# A nanobody against an EthD domain-containing protein

Let us begin with a tyrosine. It sat on a helix of our target, an EthD domain-containing protein from Pleosporales, with hydrophobic side chains of the nanobody's CDR3 loop gathered around it. Every structure and binding outcome here was predicted by computer, and none was measured in an assay.

The target sequence: MAAEGQPPLIRITVFAQHNPKLSESEFNEHWATKHGPLVAEWLQKNGIVKYVQYHTTSEARGLLSLPTLSFDGVAEFWVKDYRDFENAYSDPFYHEVVKKDEEYLFDVSTMRVTAGIELSIIEDGKIVEDPHGHL

The starting nanobody: QVQLQESGGGLVQAGGSLRLSCVASGRIDSSYVMVWFRQAPGKERKFVAAIKGGKTGYAESVKGRFTISRDNAKNTVHLQMNSLKPEDTAVYYCHSFLLFSFLDYWGKGTQVTVSS

The two are predicted to dock like this:
Amino acid sequence: MAAEGQPPLIRITVFAQHNPKLSESEFNEHWATKHGPLVAEWLQKNGIVKYVQYHTTSEARGLLSLPTLSFDGVAEFWVKDYRDFENAYSDPFYHEVVKKDEEYLFDVSTMRVTAGIELSIIEDGKIVEDPHGHL
Amino acid sequence: QVQLQESGGGLVQAGGSLRLSCVASGRIDSSYVMVWFRQAPGKERKFVAAIKGGKTGYAESVKGRFTISRDNAKNTVHLQMNSLKPEDTAVYYCHSFLLFSFLDYWGKGTQVTVSS
């Protein structure tokens, strides 16, 4: 995360359901092994500091005795400036390559977005001594 | 609801110039990505240029010849096309969308024909 004394990174979180034409396993495999490598360099050159795919599977959700949200995946992006994330979408690579793969993977009508900053309280099993310094 | 309307297409000789315009009828602000695509007969629609905020991007085949610009006061996006080639012949479409949204708008297209 951001170093002590630095402004914290902004985290942008995108929830989506997969394209209903795909099975769960087709979605998860393609997203991890094809889409992830496909977008990595494009994201890096456009200021994405960290990119994480959260694969919420029916098996993982079945381990809970709680109501769960009905999303199939969450993509998370860490940036220094919100505009770096948005400016990535003027890059030809998004329009020539990435957008088609997004439309294959996701039901874009289900997408929901939030943004925020992290406040680490425990990290690697240890209490963070000055957690508010990340705000 | 946004409606997009292109204008400025026509017939031009190779080496000439055209300026395309795309006027939006709904509220379009700097949050929208504005894009030009083109489609030659029998081919897939291909990216030409995009603008988001103050950043622009171009397909390699048009870089240095085409310029995308945006006039927020007039709700208009332009594509200045210089040094036109016969391979630039296509229907040009204006496209607009918000990030991570199904709100995705296309114009009806304007024909550009470049004669040799």
């Amino acid at each position: 995360m951001a170093a002590e004394g630095q402004p914290p990174l902004i985290r942008i979180t995108v929830f989506a359901q997969h394209n209903p034409k795909l099975s769960e396993s087709e979605f998860n495999e393609h997203w991890a092994t094809k889409h992830g490598p496909l977008v990595a360099e494009w994201l890096q050159k456009n200021g994405i500091v960290k990119y994480v795919q959260y694969h919420t599977t029916s098996e993982a959700r079945g381990l809970l005795s709680l109501p769960t949200l009905s999303f199939d995946g969450v993509a998370e992006f860490w940036v220094k400036d919100y505009r770096d994330f948005e400016n990535a979408y003027s890059d030809p690579f998004y329009h020539e390559v990435v957008k088609k793969d997004e439309e294959y993977l996701f039901d874009v009508s289900t997408m929901r977005v939030t943004a925020g900053i992290e406040l680490s309280i425990i990290e690697d099993g240890k209490i963070v001594e000055d957690p508010h310094g990340h705000l | 609801q946004v409606q997009l309307q292109e204008s400025g297409g026509g017939l031009v000789q190779a080496g000439g110039s055209l300026r395309l315009s795309c006027v939006a009828s709904g509220r379009i602000d700097s949050s929208y990505v504005m894009v030009w695509f083109r489609q030659a007969p029998g081919k897939e629609r291909k990216f030409v240029a995009a603008i988001k905020g103050g950043k622009t991007g171009y397909a390699e085949s048009v870089k240095g010849r085409f310029t995308i610009s945006r006039d927020n006061a007039k709700n208009t996006v332009h594509l200045q096309m210089n040094s036109l080639k016969p391979e630039d012949t296509a229907v040009y479409y204006c496209h607009s969308f918000l990030l991570f949204s199904f709100l995705d708008y296309w114009g009806k297209g304007t024909q550009v024909t470049v004669s040799s």

Numbering runs sequentially along each chain, not by an antibody scheme. Our tyrosine was target Y89, and binder F97, L99 and F100 lay against it. CDR2 met the target from E86 to H95, while framework F47 covered target P92, H95 and E96. The binder had its own H95, hydrogen-bonded to target K99. Each trial started from the best design so far, which I will call the working design.

Trial 1. The variant with A50Y, K52H and L99I was modelled as a much weaker binder. Binder A50 had rested on target S90 and H95, K52 had formed a salt bridge with E86, and L99 had touched E86 and Y89. The variant could not be placed reliably, so crowding by the new tyrosine was only a guess.

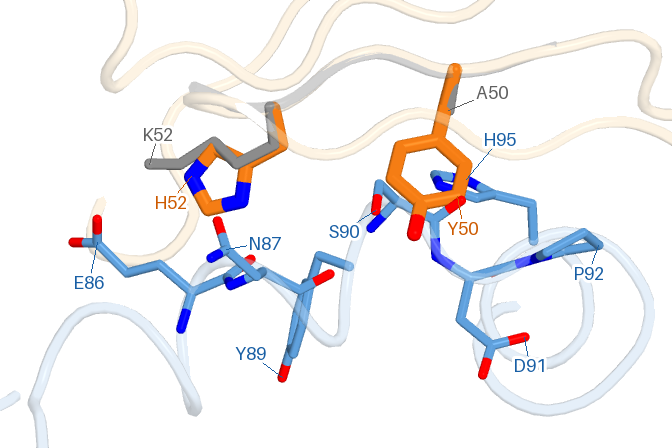
K52H and A50Y on the earlier pose near target E86, S90 and H95, with old side chains gray, new ones orange and target residues blue. Only one of the repeated predictions is pictured each time, with dashes for its possible hydrogen bonds; a bond that most other predictions lack is treated as absent in the text.

Trial 2. With F100L in CDR3, predicted binding was severely compromised. The phenylalanine had reached target V14, F85, Y89, M111 and V113. Leucine kept the valines and methionine but lost the aromatic partners, which suggested that being hydrophobic was not enough to fill this patch.

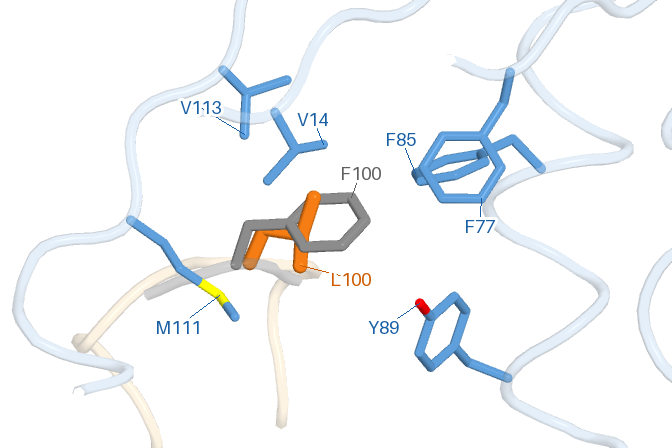
F100L among target V14, F85, Y89, M111 and V113.

Trial 3. When G54T was introduced in CDR2, what we saw was looser predicted binding. Neither residue made steady contact with the target, so local contacts did not explain it. Elsewhere, binder D104 came close to target E103, and those like charges may have contributed.

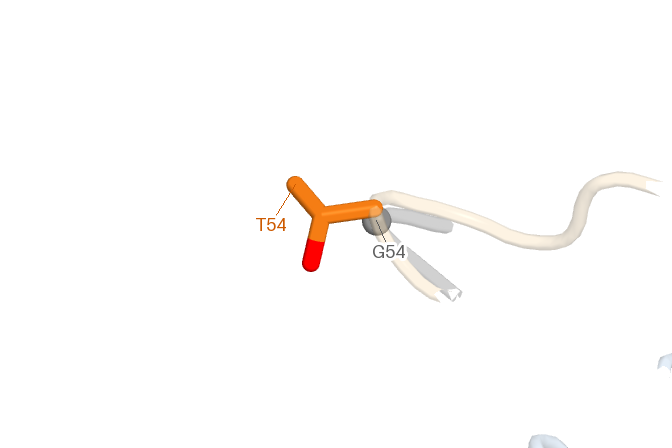
G54T, with no target residue near enough to draw.

Trial 4. For V35Q, K55Y and T56N, the computed verdict was strongly detrimental. In CDR2, K55 had leaned on target N87 and T56 had grazed S90, while V35 in CDR1 had just reached target H95. No dependable complex emerged, and the blame could not be divided.

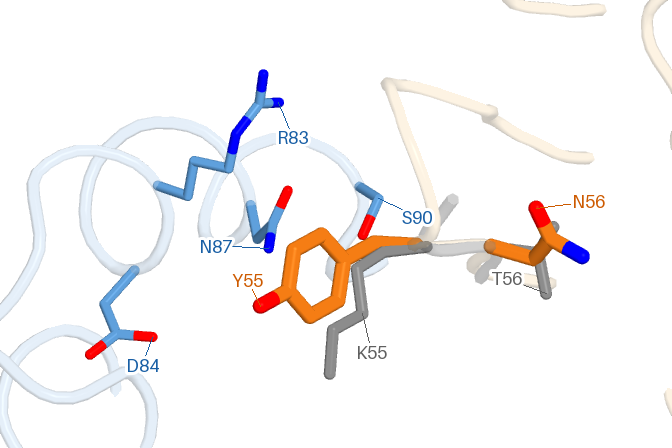
K55Y and T56N on the earlier pose, near target R83, D84, N87 and S90.

Trial 5. The change was G57S, and the predicted outcome was a large loss of affinity. This CDR2 glycine had only brushed target S90 and P92, yet with serine the binder's position became uncertain. Perhaps there was no room for a side chain, or the backbone needed glycine's flexibility.

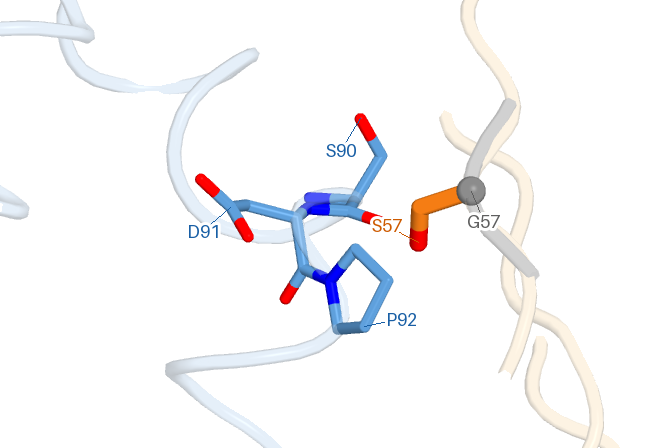
G57S on the earlier pose, beside target S90, D91 and P92.

Trial 6. The variant with K52N, F97M and F102N was modelled as a stronger binder. Binder position 52 exchanged its salt bridge with target E86 for a hydrogen bond to that residue's backbone. Flexible M97 lay against target Y94 and K99, where the ring had met Y89, Y94 and H95. N102 kept the contact with target S109, while binder L99 lost E86. No single change could claim the gain, and all three entered the working design.

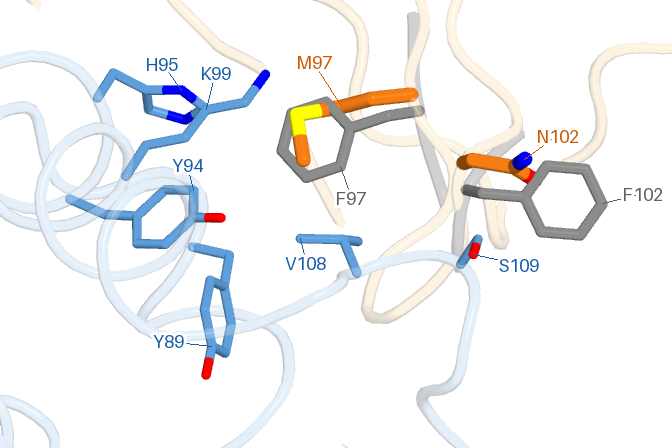
F97M and F102N with target Y89, Y94, H95, K99, V108 and S109.

Trial 7. With A50L, G57L and S101R, binding was expected to be badly compromised. Binder A50 and G57 had faced the target around S90, and S101 had skimmed V108. All three grew, and the variant found no convincing placement. Crowding under CDR2 was plausible, though the arginine could also have mattered.

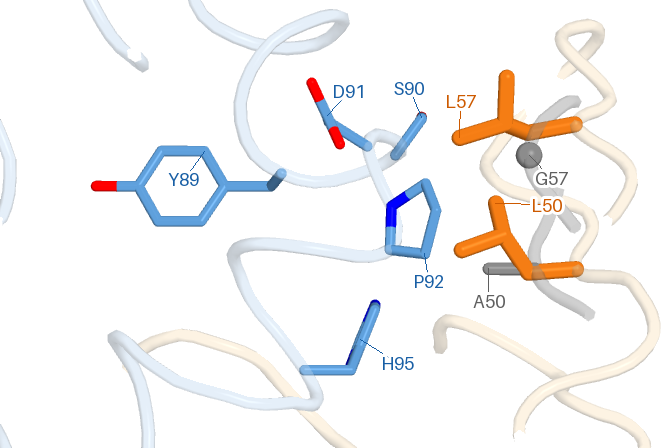
A50L and G57L facing target S90, P92 and H95.

Trial 8. On introducing A50N, F100M and S101I, we saw far looser binding in the prediction. N50 added hydrogen bonds to target H95 and the S90 backbone, but the binder shifted. M100 held target F85 and V113 while losing V14 and M111, I101 merely grazed V113, and binder M97 left K99. The new bonds apparently could not repay the lost packing.

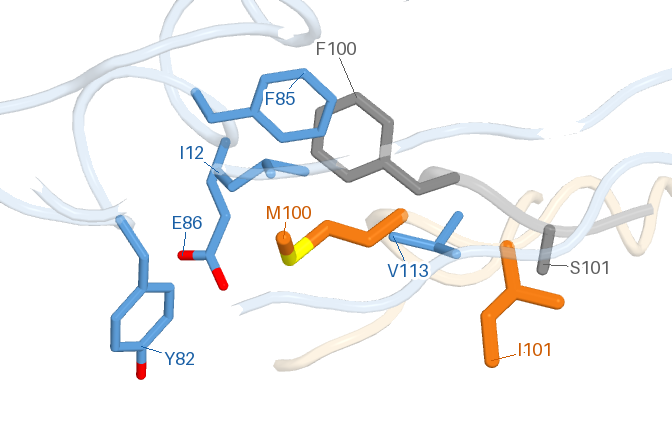
F100M and S101I near target F85 and V113, with the old binder laid onto the new pose.

Trial 9. The computed verdict on N52S, G57N and L99F was heavily detrimental. Binder N52 had bonded to the backbone of target E86, and L99 had rested on Y89. With no trustworthy structure the cause stayed open, although G57, near target S90 and P92, was a suspect after trial 5.

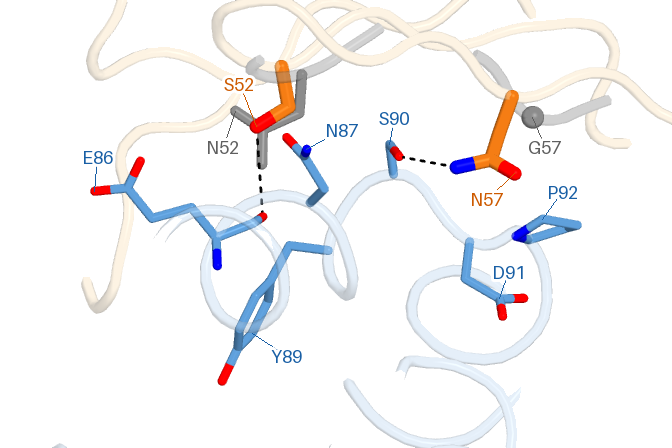
N52S and G57N near target E86, N87, S90 and P92.

Trial 10. For F100N, the prediction was a steep loss of affinity. A small polar amide replaced the ring that had covered target V14, F85, M111 and V113, and the binder no longer settled into a clear position. Presumably asparagine offered little to so oily a surface.

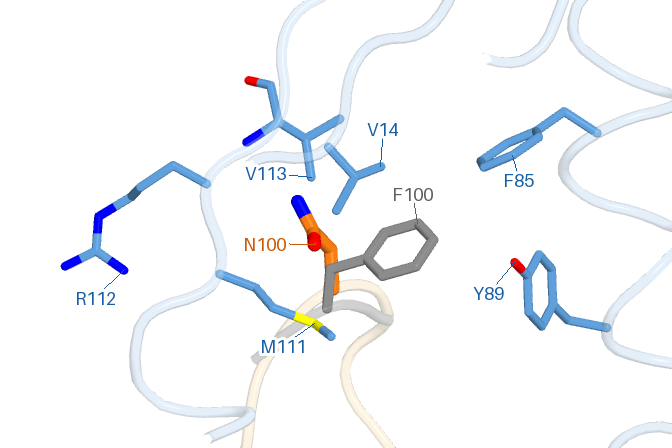
F100N on the earlier pose, among target V14, F85, M111 and V113.

Trial 11. The variant with G53N, Y58F and S101T, modelled with the target, seemed about the same as a binder. N53 gained a hydrogen bond to target E86, where glycine had only brushed N87. Binder positions 58 and 101 stayed in glancing contact with P92 and V108, respectively. An exposed hydrogen bond competes with water, which may be why nothing was gained. The changes were not kept.

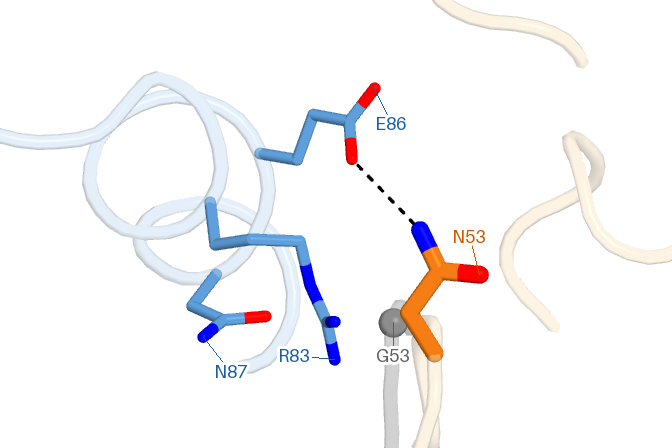
G53N with target R83, E86 and N87.

Trial 12. With N102T, predicted binding was essentially untouched. Threonine kept the contact with target S109 and added V108, as its methyl group might lead you to expect. That extra packing brought no clear benefit, so the working design retained asparagine.

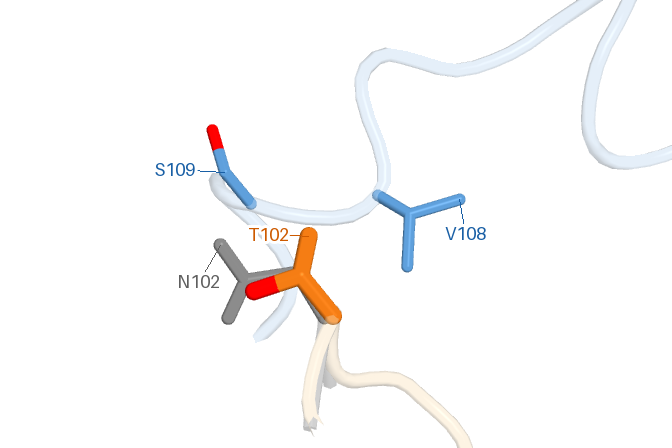
N102T beside target V108 and S109.

Trial 13. When V33T, V35Y and L99Y went in, we saw much looser computed binding. Both CDR1 valines had lightly touched target H95, and binder V33 and L99 had bordered Y89. Two tyrosines may have overfilled that space, but there was no reliable complex in which to check.

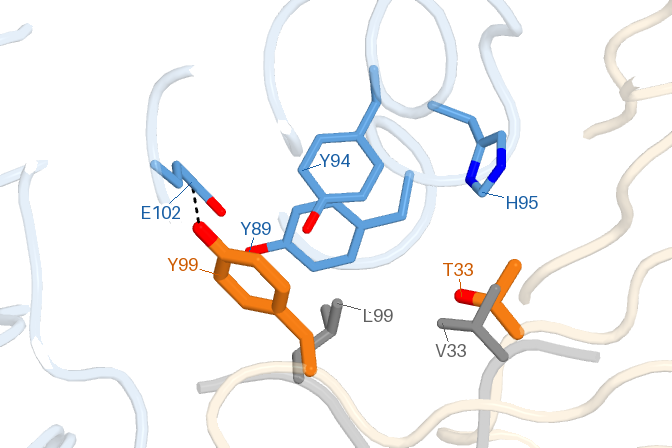
L99Y and V33T near target Y89, Y94, H95 and E102.

Trial 14. For F100A, the modelled verdict was sharply detrimental. Alanine scarcely reached target V14, M111 and V113, and lost F85, probably leaving the patch unfilled. Binder M97 also lost target K99. New contacts from binder V35 to target H95 and from L99 to E86 did not compensate.

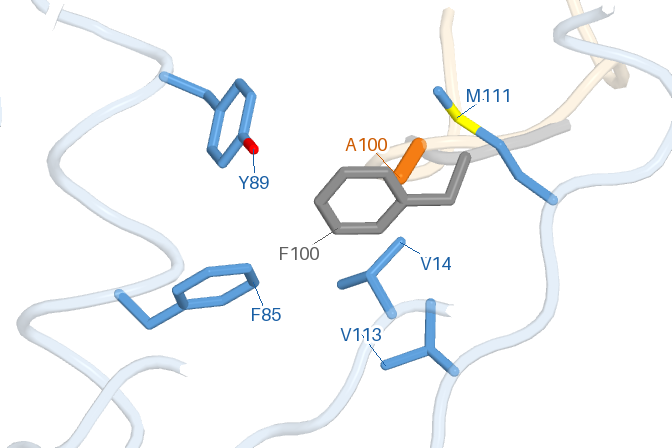
F100A among target V14, F85, Y89, M111 and V113.

Trial 15. The changes were V33A, G53L and F100H, and the predicted outcome was a major loss of affinity. Binder V33 and G53 had made only faint contacts, whereas F100 had covered the hydrophobic patch. Histidine's ring may have been too polar there, but the change was not isolated and the binder's placement was uncertain.

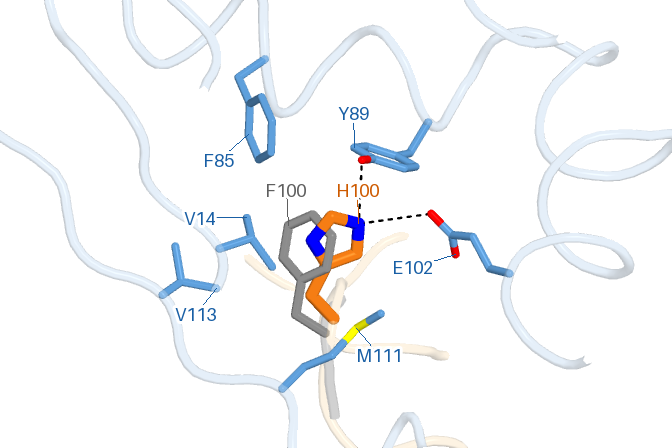
F100H near target V14, F85, E102, M111 and V113.

Trial 16. The F100G variant appeared in the model to be a far weaker binder. Glycine only skimmed target M111, R112 and V113. The surrounding contacts rearranged as they had with alanine, and binder E44 gained a salt bridge to target K100. None of this seemed to replace the missing ring.

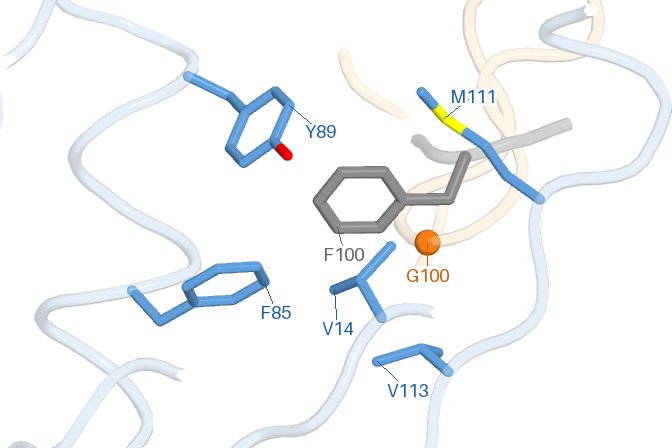
F100G facing target V14, F85, Y89, M111 and V113.

Trial 17. With N52A, predicted binding improved. The hydrogen bond to the backbone of target E86 disappeared, but alanine tucked against Y89 and S90, and the backbone of binder G54 gained a hydrogen bond to target N87. A small nonpolar side chain may have let CDR2 sit more snugly. The change joined the working design.

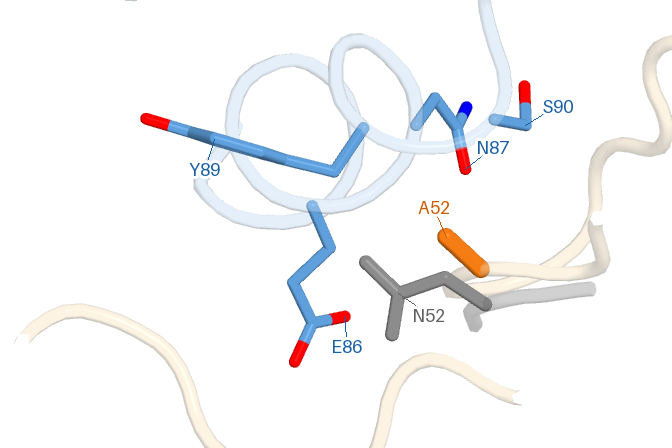
N52A with target E86, N87, Y89 and S90.

That gave us the best design overall, carrying K52A, F97M and F102N relative to the start. It was predicted to bind far better than the starting nanobody, with a confidently modelled interface.

The final sequence: QVQLQESGGGLVQAGGSLRLSCVASGRIDSSYVMVWFRQAPGKERKFVAAIAGGKTGYAESVKGRFTISRDNAKNTVHLQMNSLKPEDTAVYYCHSMLLFSNLDYWGKGTQVTVSS

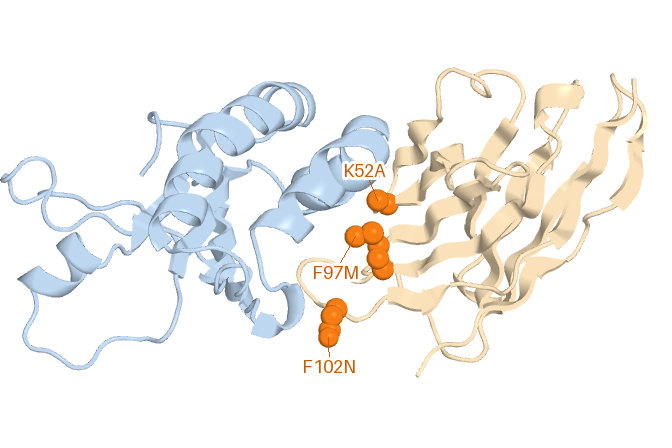
The final complex, with the target pale blue, the binder pale orange and side chains that differ from the start as orange spheres.

So what did this target want? Most clearly, the predictions favored phenylalanine at binder position 100, spread across target V14, F85, M111 and V113. Leucine, asparagine, alanine and glycine each fell far short on their own. In CDR2 they favored a compact surface: alanine over asparagine at 52, against target Y89 and S90, and glycine at 54 and 57. Binder A50 and L99 also stayed, though their replacements were tried only in combinations.

The rest of the favored interface set binder F47's ring on target P92, H95 and E96, K55 on N87, and the binder's H95 within hydrogen-bonding reach of K99. Binder M97 lay on target Y94 and K99, with its individual benefit unproven, and position 102 accepted asparagine or threonine beside S109. The predictions argued against shrinking position 100 or making it polar, and, less certainly, against adding bulk at binder 35, 50 and 99. Extra hydrogen bonds or a salt bridge did not rescue the designs that had given up their hydrophobic packing.